The target was an ERCC4 domain-containing protein.

Target sequence: MDTRERYPYRFAGRPVERPRVALPAGDYAVRDGDRVVAAVERKTLENFATSAVDGSIGLQMTELATLEAAAVVVEGRYSELFKLERVEAGFVPELVARLQVRHPGVPIVFAESRKLAEEWTYRFLARASVELGTGL

Starting binder: QSRRLELIMEFQDINEKIYYLIMRIEAEGEVDPEEKKRIKRLFKRLRYIVRKFPKSENGPNYYDYLKRSIEAVAKKFRKVMKKIRKRRKRQ

In silico complex, binder last:
């Protein structure tokens, strides 16, 4: 279970709940009763890059794609993927293009920083809560 | 682009297919012999890709990353198969 289970991002005015059990995918979620309807998986730039190479992000995106709203949020800039030292040049940008084309319903968002990733995640999940009618 | 990237992509395709099949088996609660045989063949292909992965003196060694990825999916498979065997014994 993610250690930030108890609303580590501030989600003003919307019921953003975390289940007491492990989430099927993503670090943050919105629920409709017992069903998770929206989720965001958060990655540092380095963790994203390694997960793109070993394929674990692809598995996570497959699970996220079953939700009505989902995204991967990366705490870094797309340009930094071209400057990574621990992977061959050009590998991660090519794998990202492949991931996005294969999972068109799960955007990969390069939010530049942790602070902006938190802001983007809040706005995404708050809007998903409104649009998906959670809390009935 | 490079042969190494092509093998990484092939590895990921097979690994994702195995994962999808495991998820479907878990949801349905049963597996037929042909489906189980298909999963075993796919695992064999993954292990072959890792074993034959081209080495590079000037590039990263991806062996540990790929091996850990296989083991993660294999662990999920064993858990699901254990659940199915328990259900059959209780019937």
């Amino acid at each position: 279970m993610d250690t930030r289970e108890r609303y580590p991002y501030r989600f003003a005015g919307r019921p953003v709940e975390r289940p007491r059990v492990a989430l099927p995918a993503g670090d943050y979620a919105v629920r409709d009763g017992d069903r998770v309807v929206a989720a965001v998986e958060r990655k540092t730039l380095e963790n994203f890059a390694t997960s793109a190479v070993d394929g674990s992000i692809g598995l996570q995106m497959t699970e996220l794609a079953t939700l009505e709203a989902a995204a991967v949020v990366v705490e870094g800039r797309y340009s930094e993927l071209f400057k990574l030292e621990r992977v061959e040049a050009g590998f991660v940008p090519e794998l990202v293009a492949r991931l996005q084309v294969r999972h068109p319903g799960v955007p990969i968002v390069f939010a530049e920083s942790r602070k902006l990733a938190e802001e983007w995640t809040y706005r995404f999940l708050a809007r998903a809560s409104v649009e998906l009618g959670t809390g009935l | 682009q490079s042969r190494r990237l092509e093998l990484i992509m092939e590895f990921q395709d097979i690994n994702e297919k195995i994962y999808y099949l495991i998820m479907r088996i878990e949801a349905e609660g049963e597996v037929d012999p042909e489906e189980k045989k298909r999963i075993k063949r796919l695992f064999k292909r993954l292990r072959y890709i890792v074993r034959k992965f081209p080495k590079s003196e000037n590039g990263p060694n991806y062996y540990d990353y790929l091996k850990r990825s296989i083991e993660a999916v294999a662990k999920k498979f064993r858990k699901v198969m254990k659940k199915i065997r328990k259900r059959r014994k209780r019937q």

All binding outcomes were predicted from modelled complexes, and neither structures nor affinities were measured.

## L5V, F11W and E16D

In the binder's first helix, L5 lay against target F91, E94 and L95, F11 grazed target D54, and E16 touched target L59. Introducing L5V, F11W and E16D greatly lowered predicted affinity, so the starting binder remained the baseline. No reliable binding arrangement emerged to show which mutation was responsible.

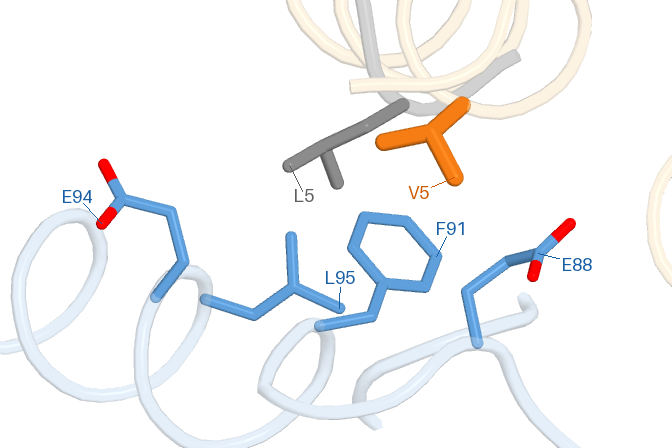
L5V, with the old side chain gray, the new one orange, and target E88, F91, E94 and L95 blue. In every panel, a dashed line is a polar contact in that particular model; the text goes by what most predictions agree on, which may be fewer bonds.

## I8W and M9R

Binder I8 contacted target V53 and F91, while M9 met target L95 and R98. With I8W and M9R, predicted engagement was severely impaired. The binder could not be placed reliably; tryptophan may have crowded the site, and arginine may have repelled target R98.

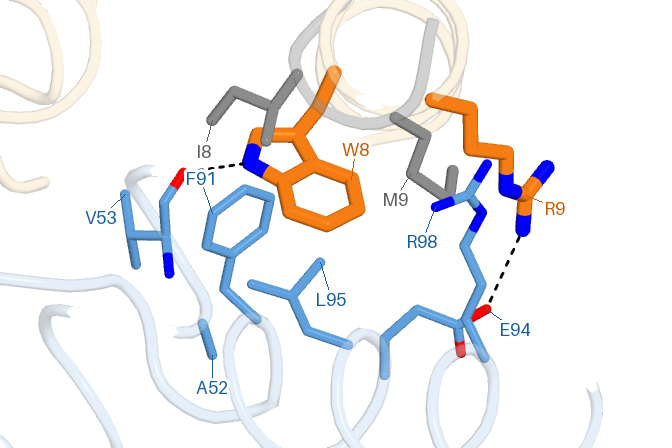
I8W and M9R beside target V53, F91, L95 and R98.

## Q12L and N61Y

Binder Q12 hydrogen-bonded to target R98 and the backbone of A52 and V53; N61, in helix 3, had no steady partner. Given Q12L and N61Y, the design was predicted to bind better and became the baseline. L12 rested on target R98, Y61 reached target R86 and V87, and binder E16 gained a salt bridge to R98. The added packing may have outweighed the lost hydrogen bonds, though neither mutation was tested alone.

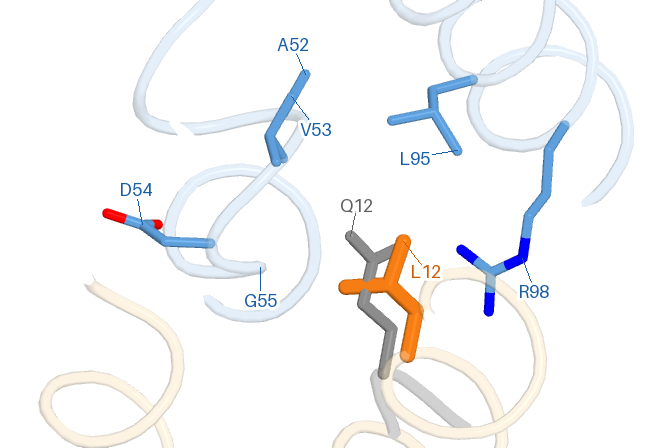
Q12L beside target A52, V53 and R98.

## I8H and M9L

Binder I8 now touched target L95, and M9 touched target E94 and L95. Introducing I8H and M9L lowered predicted affinity. H8 hydrogen-bonded to the target V53 backbone and L9 met target R98, but binder R4, L5 and L12 all lost packing, perhaps costing more than the new bond supplied.

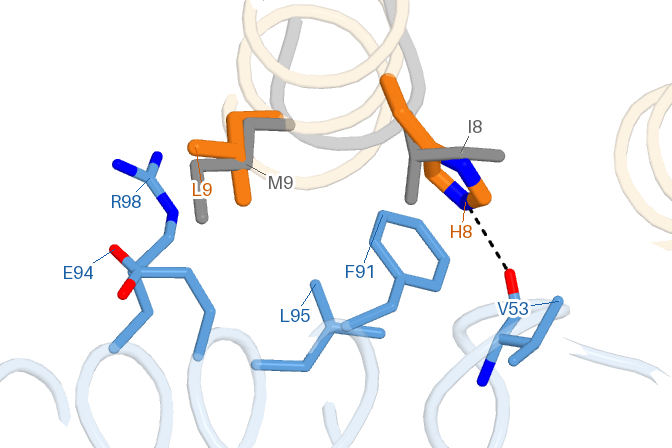
I8H and M9L beside target V53, F91, L95 and R98.

## L5I and Y62H

Binder L5 lay on target F91, E94 and L95, while Y62 nestled among target residues including V53, R86 and V87 and hydrogen-bonded to E46. With L5I and Y62H, modelled engagement was impaired. I5 retained only target F91, and H62 held no lasting contact, suggesting that the smaller, more polar ring could not fill the tyrosine's place.

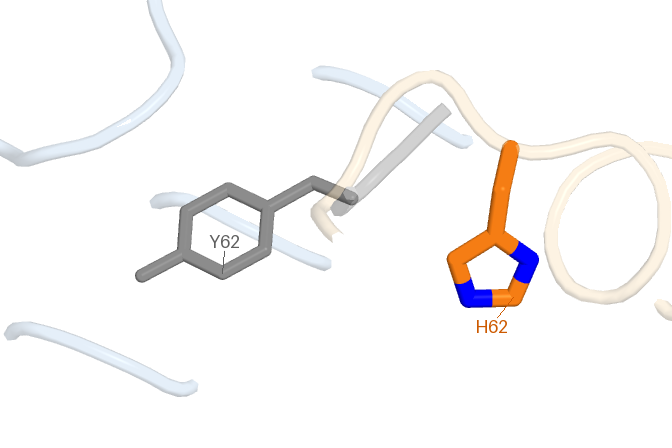
Y62H, with the old binder overlaid on the new pose.

## M9L, L12I and K17D

Binder M9 touched target E94 and L95, L12 touched target R98, and K17 had no regular partner. Given M9L, L12I and K17D, the design was expected to bind far worse. L9 met target R98, I12 shifted to target G55, and binder E16 lost its bridge to R98. Isoleucine, branched close to the backbone, may have fitted poorly here.

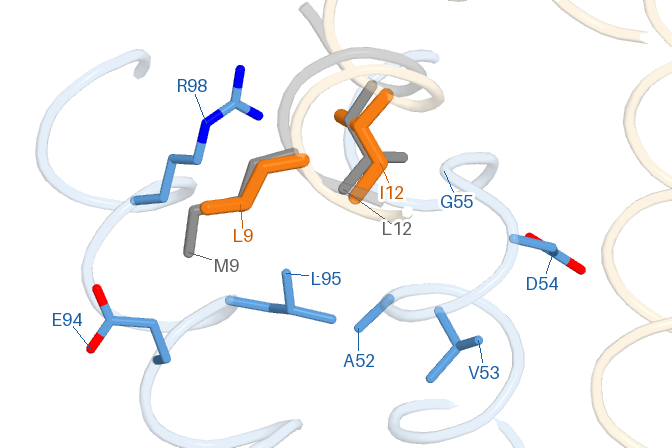
L12I and M9L beside target G55, L95 and R98.

## I8Y and E16D

Binder I8 rested on target L95, and E16 formed salt bridges with target R98 and R102. Introducing I8Y and E16D sharply reduced computed affinity. No dependable complex emerged, as in the earlier designs carrying a large aromatic at position 8 or aspartate at 16, so either mutation could have contributed.

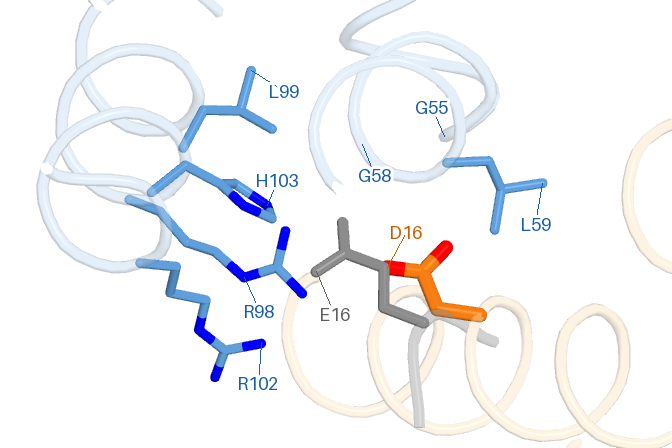
E16D beside target L59, R98 and R102.

## M9L and S69G

Binder M9 contacted target E94 and L95, and S69, in helix 3, hydrogen-bonded to the target D54 backbone. When the binder took on M9L and S69G, predicted engagement was enhanced, and both were kept. The new residues only brushed the target, but binder Y62 gained packing on target F91 and a hydrogen bond to the E88 backbone. Shorter side chains may have let the helices settle differently.

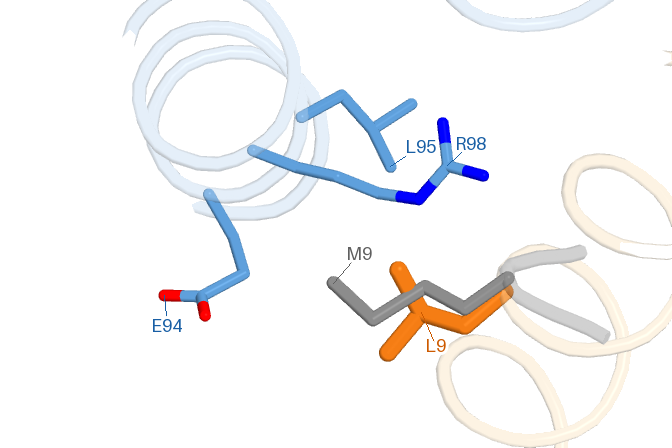
M9L beside target E94, L95 and R98.

## L5Q and E16P

Binder L5 touched target F91 and E94, and E16 paired with target R98 and R102. Given L5Q and E16P, the design was predicted to bind much worse. Q5 kept only target F91, while P16 merely grazed target L59 and T62. Proline, lacking a backbone hydrogen-bond donor, probably disturbed helix 1, where R4, I8 and L12 also lost packing.

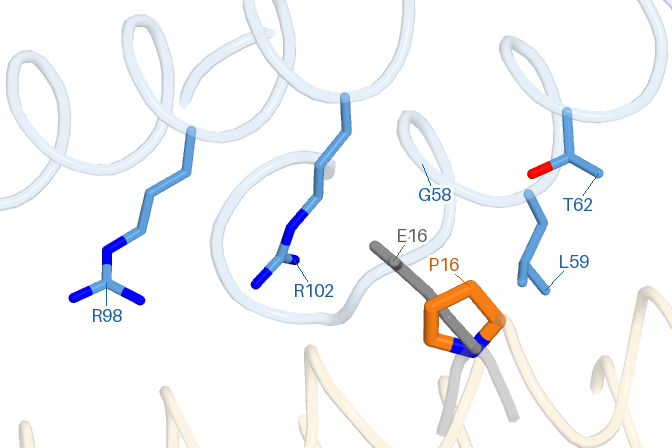
E16P beside target L59, T62, R98 and R102.

## I8H, N15Q and K17D

Binder I8 lay against target F91 and L95, N15 scarcely reached target G55 and L59, and K17 had no steady contact. Introducing I8H, N15Q and K17D raised predicted affinity, giving a new baseline. H8 and Q15 hydrogen-bonded to the target backbone at V53 and D54, respectively, and Q15 also lay against target G55 and L59. D17 stayed unengaged, while binder K76 gained a salt bridge to target E63. Since I8H and K17D had each appeared in poorer designs, glutamine's extra reach or the changed background may have mattered.

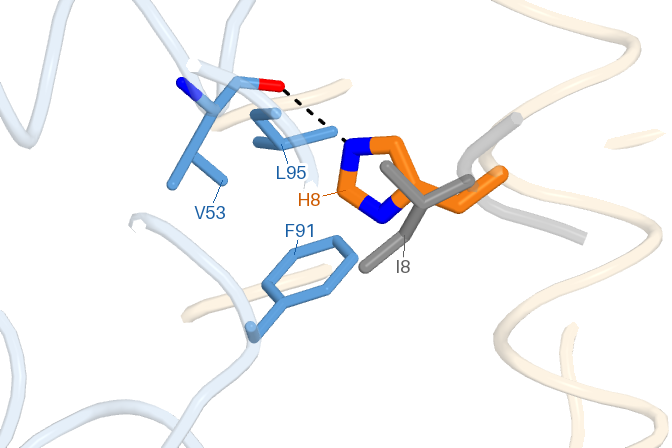
I8H beside target V53, F91 and L95.

## E16N and A27L

Binder E16 bridged to target R98 and R102, whereas A27 had no lasting partner. With E16N and A27L, predicted engagement was roughly preserved, and the baseline stood. N16 hydrogen-bonded to target T62, L27 stayed unengaged, and binder R68 paired with target D54. The salt bridges at position 16 therefore seemed replaceable.

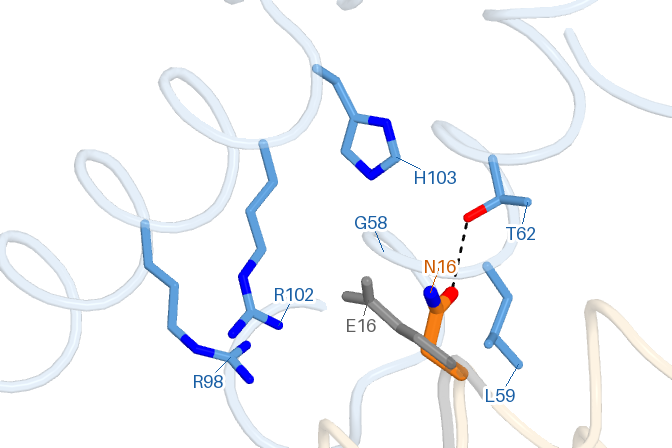
E16N beside target T62, R98 and R102.

## L12K and Y61I

Binder L12 rested on target R98, and Y61 on target R86. Given L12K and Y61I, the design was expected to bind far worse. K12 turned to target V53 and G55, I61 hardly reached R86, and binder Y62 lost contacts with target E88. A positive charge near R98 and the missing aromatic ring were both plausible costs.

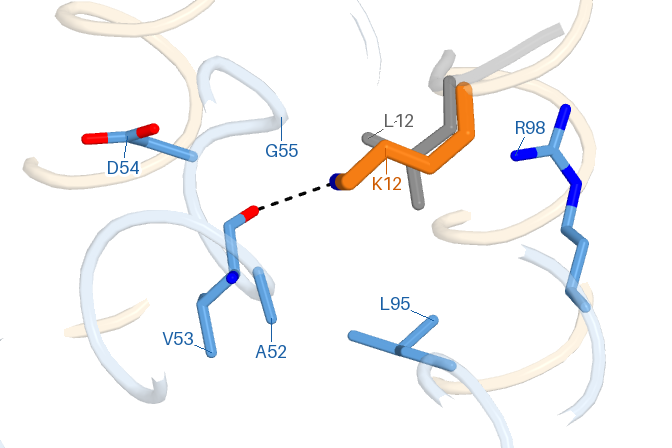
L12K beside target V53, G55 and R98.

## L12Y and Y62N

Binder L12 touched target R98, while Y62 sat among target V53, V87 and F91 and hydrogen-bonded to E88. Introducing L12Y and Y62N lowered computed affinity. Y12 packed broadly and bonded to the target backbone at A52 and V53, but N62 found no stable partner, and binder R4, H8 and Y61 lost contacts. The gains at position 12 apparently could not offset these losses.

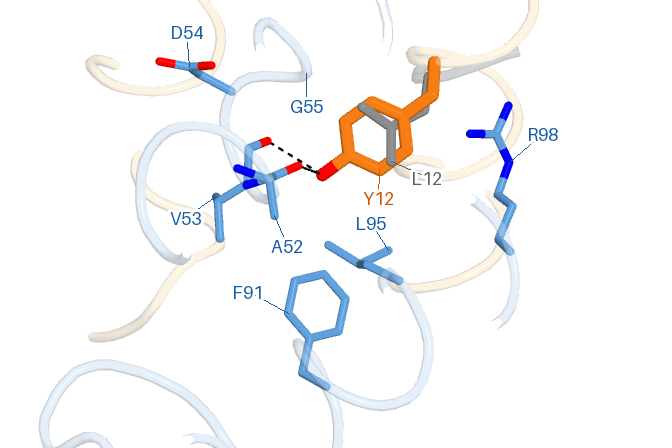
L12Y beside target A52, V53, L95 and R98.

## L12E and N58H

Binder L12 lay on target R98, and N58 skimmed the target loop from E85 to E88. With L12E and N58H, modelled engagement was severely impaired. Yet E12 formed a salt bridge with R98 and H58 engaged the loop, although binder M23 lost its packing. The contacts did not explain so large a drop.

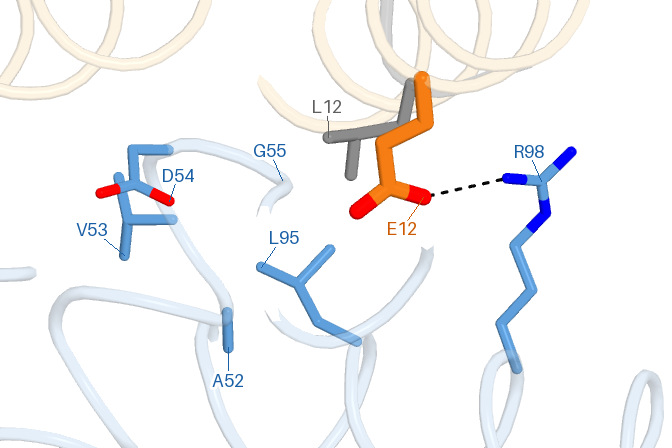
L12E beside target D54, L95 and R98.

## Y61P and L66E

Binder Y61 leaned on target R86, and L66 brushed target V53. Given Y61P and L66E, the design was predicted to bind worse. Neither replacement held a contact, and binder Y62 lost its hydrogen bonds to target E88. Proline, or a charge replacing leucine, may have unsettled helix 3.

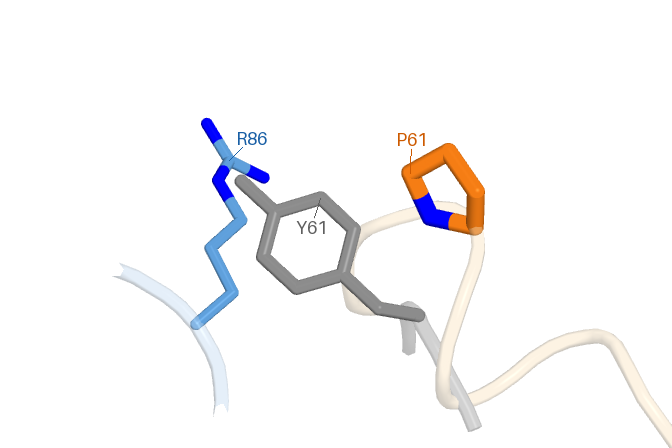
Y61P beside target R86.

## Q1M, L12I and P54K

Binder L12 contacted target R98; the binder's loop residues Q1 and P54 had no steady partners. Introducing Q1M, L12I and P54K greatly lowered predicted affinity. M1 and K54 remained unengaged, I12 moved to target L95, and binder Y62 lost target F91. This second setback with isoleucine suggested that shape mattered at position 12, beyond hydrophobicity.

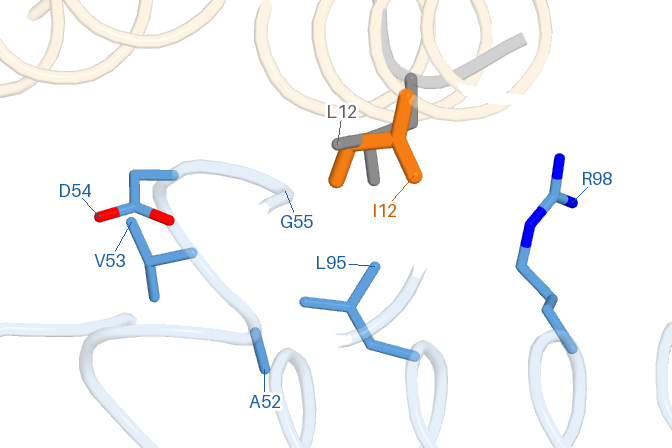
L12I beside target L95 and R98.

## R4Y and Y65F

Binder R4 formed a salt bridge with target E88, and Y65 covered target T50, V53 and D54. When the binder took on R4Y and Y65F, predicted engagement was impaired. Y4 had no lasting contact, F65 lost target T50, and binder Y62 loosened its hold on E88. Removing either the charge or the hydroxyl could have been responsible.

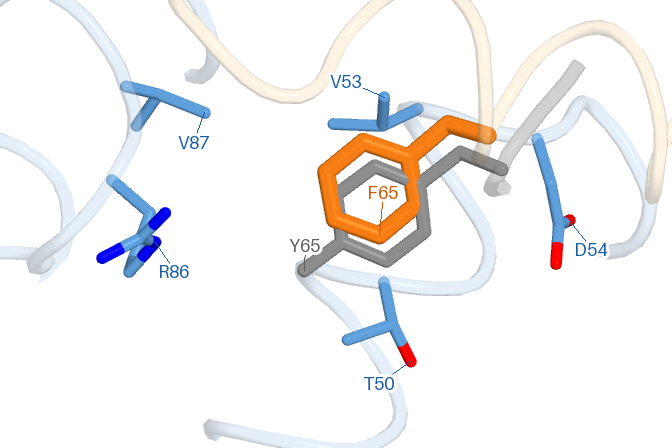
Y65F beside target T50, V53 and D54.

## The best design and its lessons

The best design carried I8H, M9L, Q12L, N15Q, K17D, N61Y and S69G. It was predicted to bind far better than the starting binder, with a confidently modelled interface.

Final sequence: QSRRLELHLEFLDIQEDIYYLIMRIEAEGEVDPEEKKRIKRLFKRLRYIVRKFPKSENGPYYYDYLKRGIEAVAKKFRKVMKKIRKRRKRQ

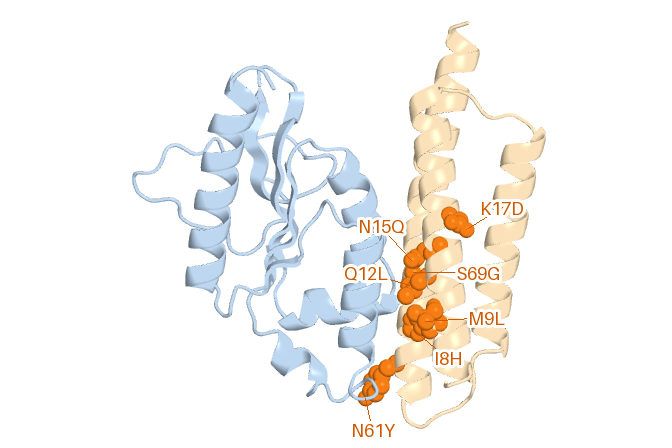
The final complex, with the target pale blue, the binder pale orange and the mutated side chains as orange spheres.

Because mutations always came in groups, preferences at single positions remained inferences. On binder helix 1, the predictions favored leucines at 5 and 12, against target F91 and R98, and polar side chains at 8 and 15 able to reach the target backbone at V53 and D54. Binder Y19 and M23 covered target T62 and E63. Complementary charges joined binder R4 to target E88, and binder D13 and E16 to target R98 and R102, although asparagine was tolerated at 16.

On helix 3, they favored tyrosines at 61, 62 and 65, against the target's R86–E88 loop and the surface around V53, with binder V73 on target L59 and binder K76 paired with target E63.

They disfavored designs with proline in either contact helix, large aromatics at 8, isoleucine or a charge at 12, aspartate at 16, or smaller polar residues in place of Y62.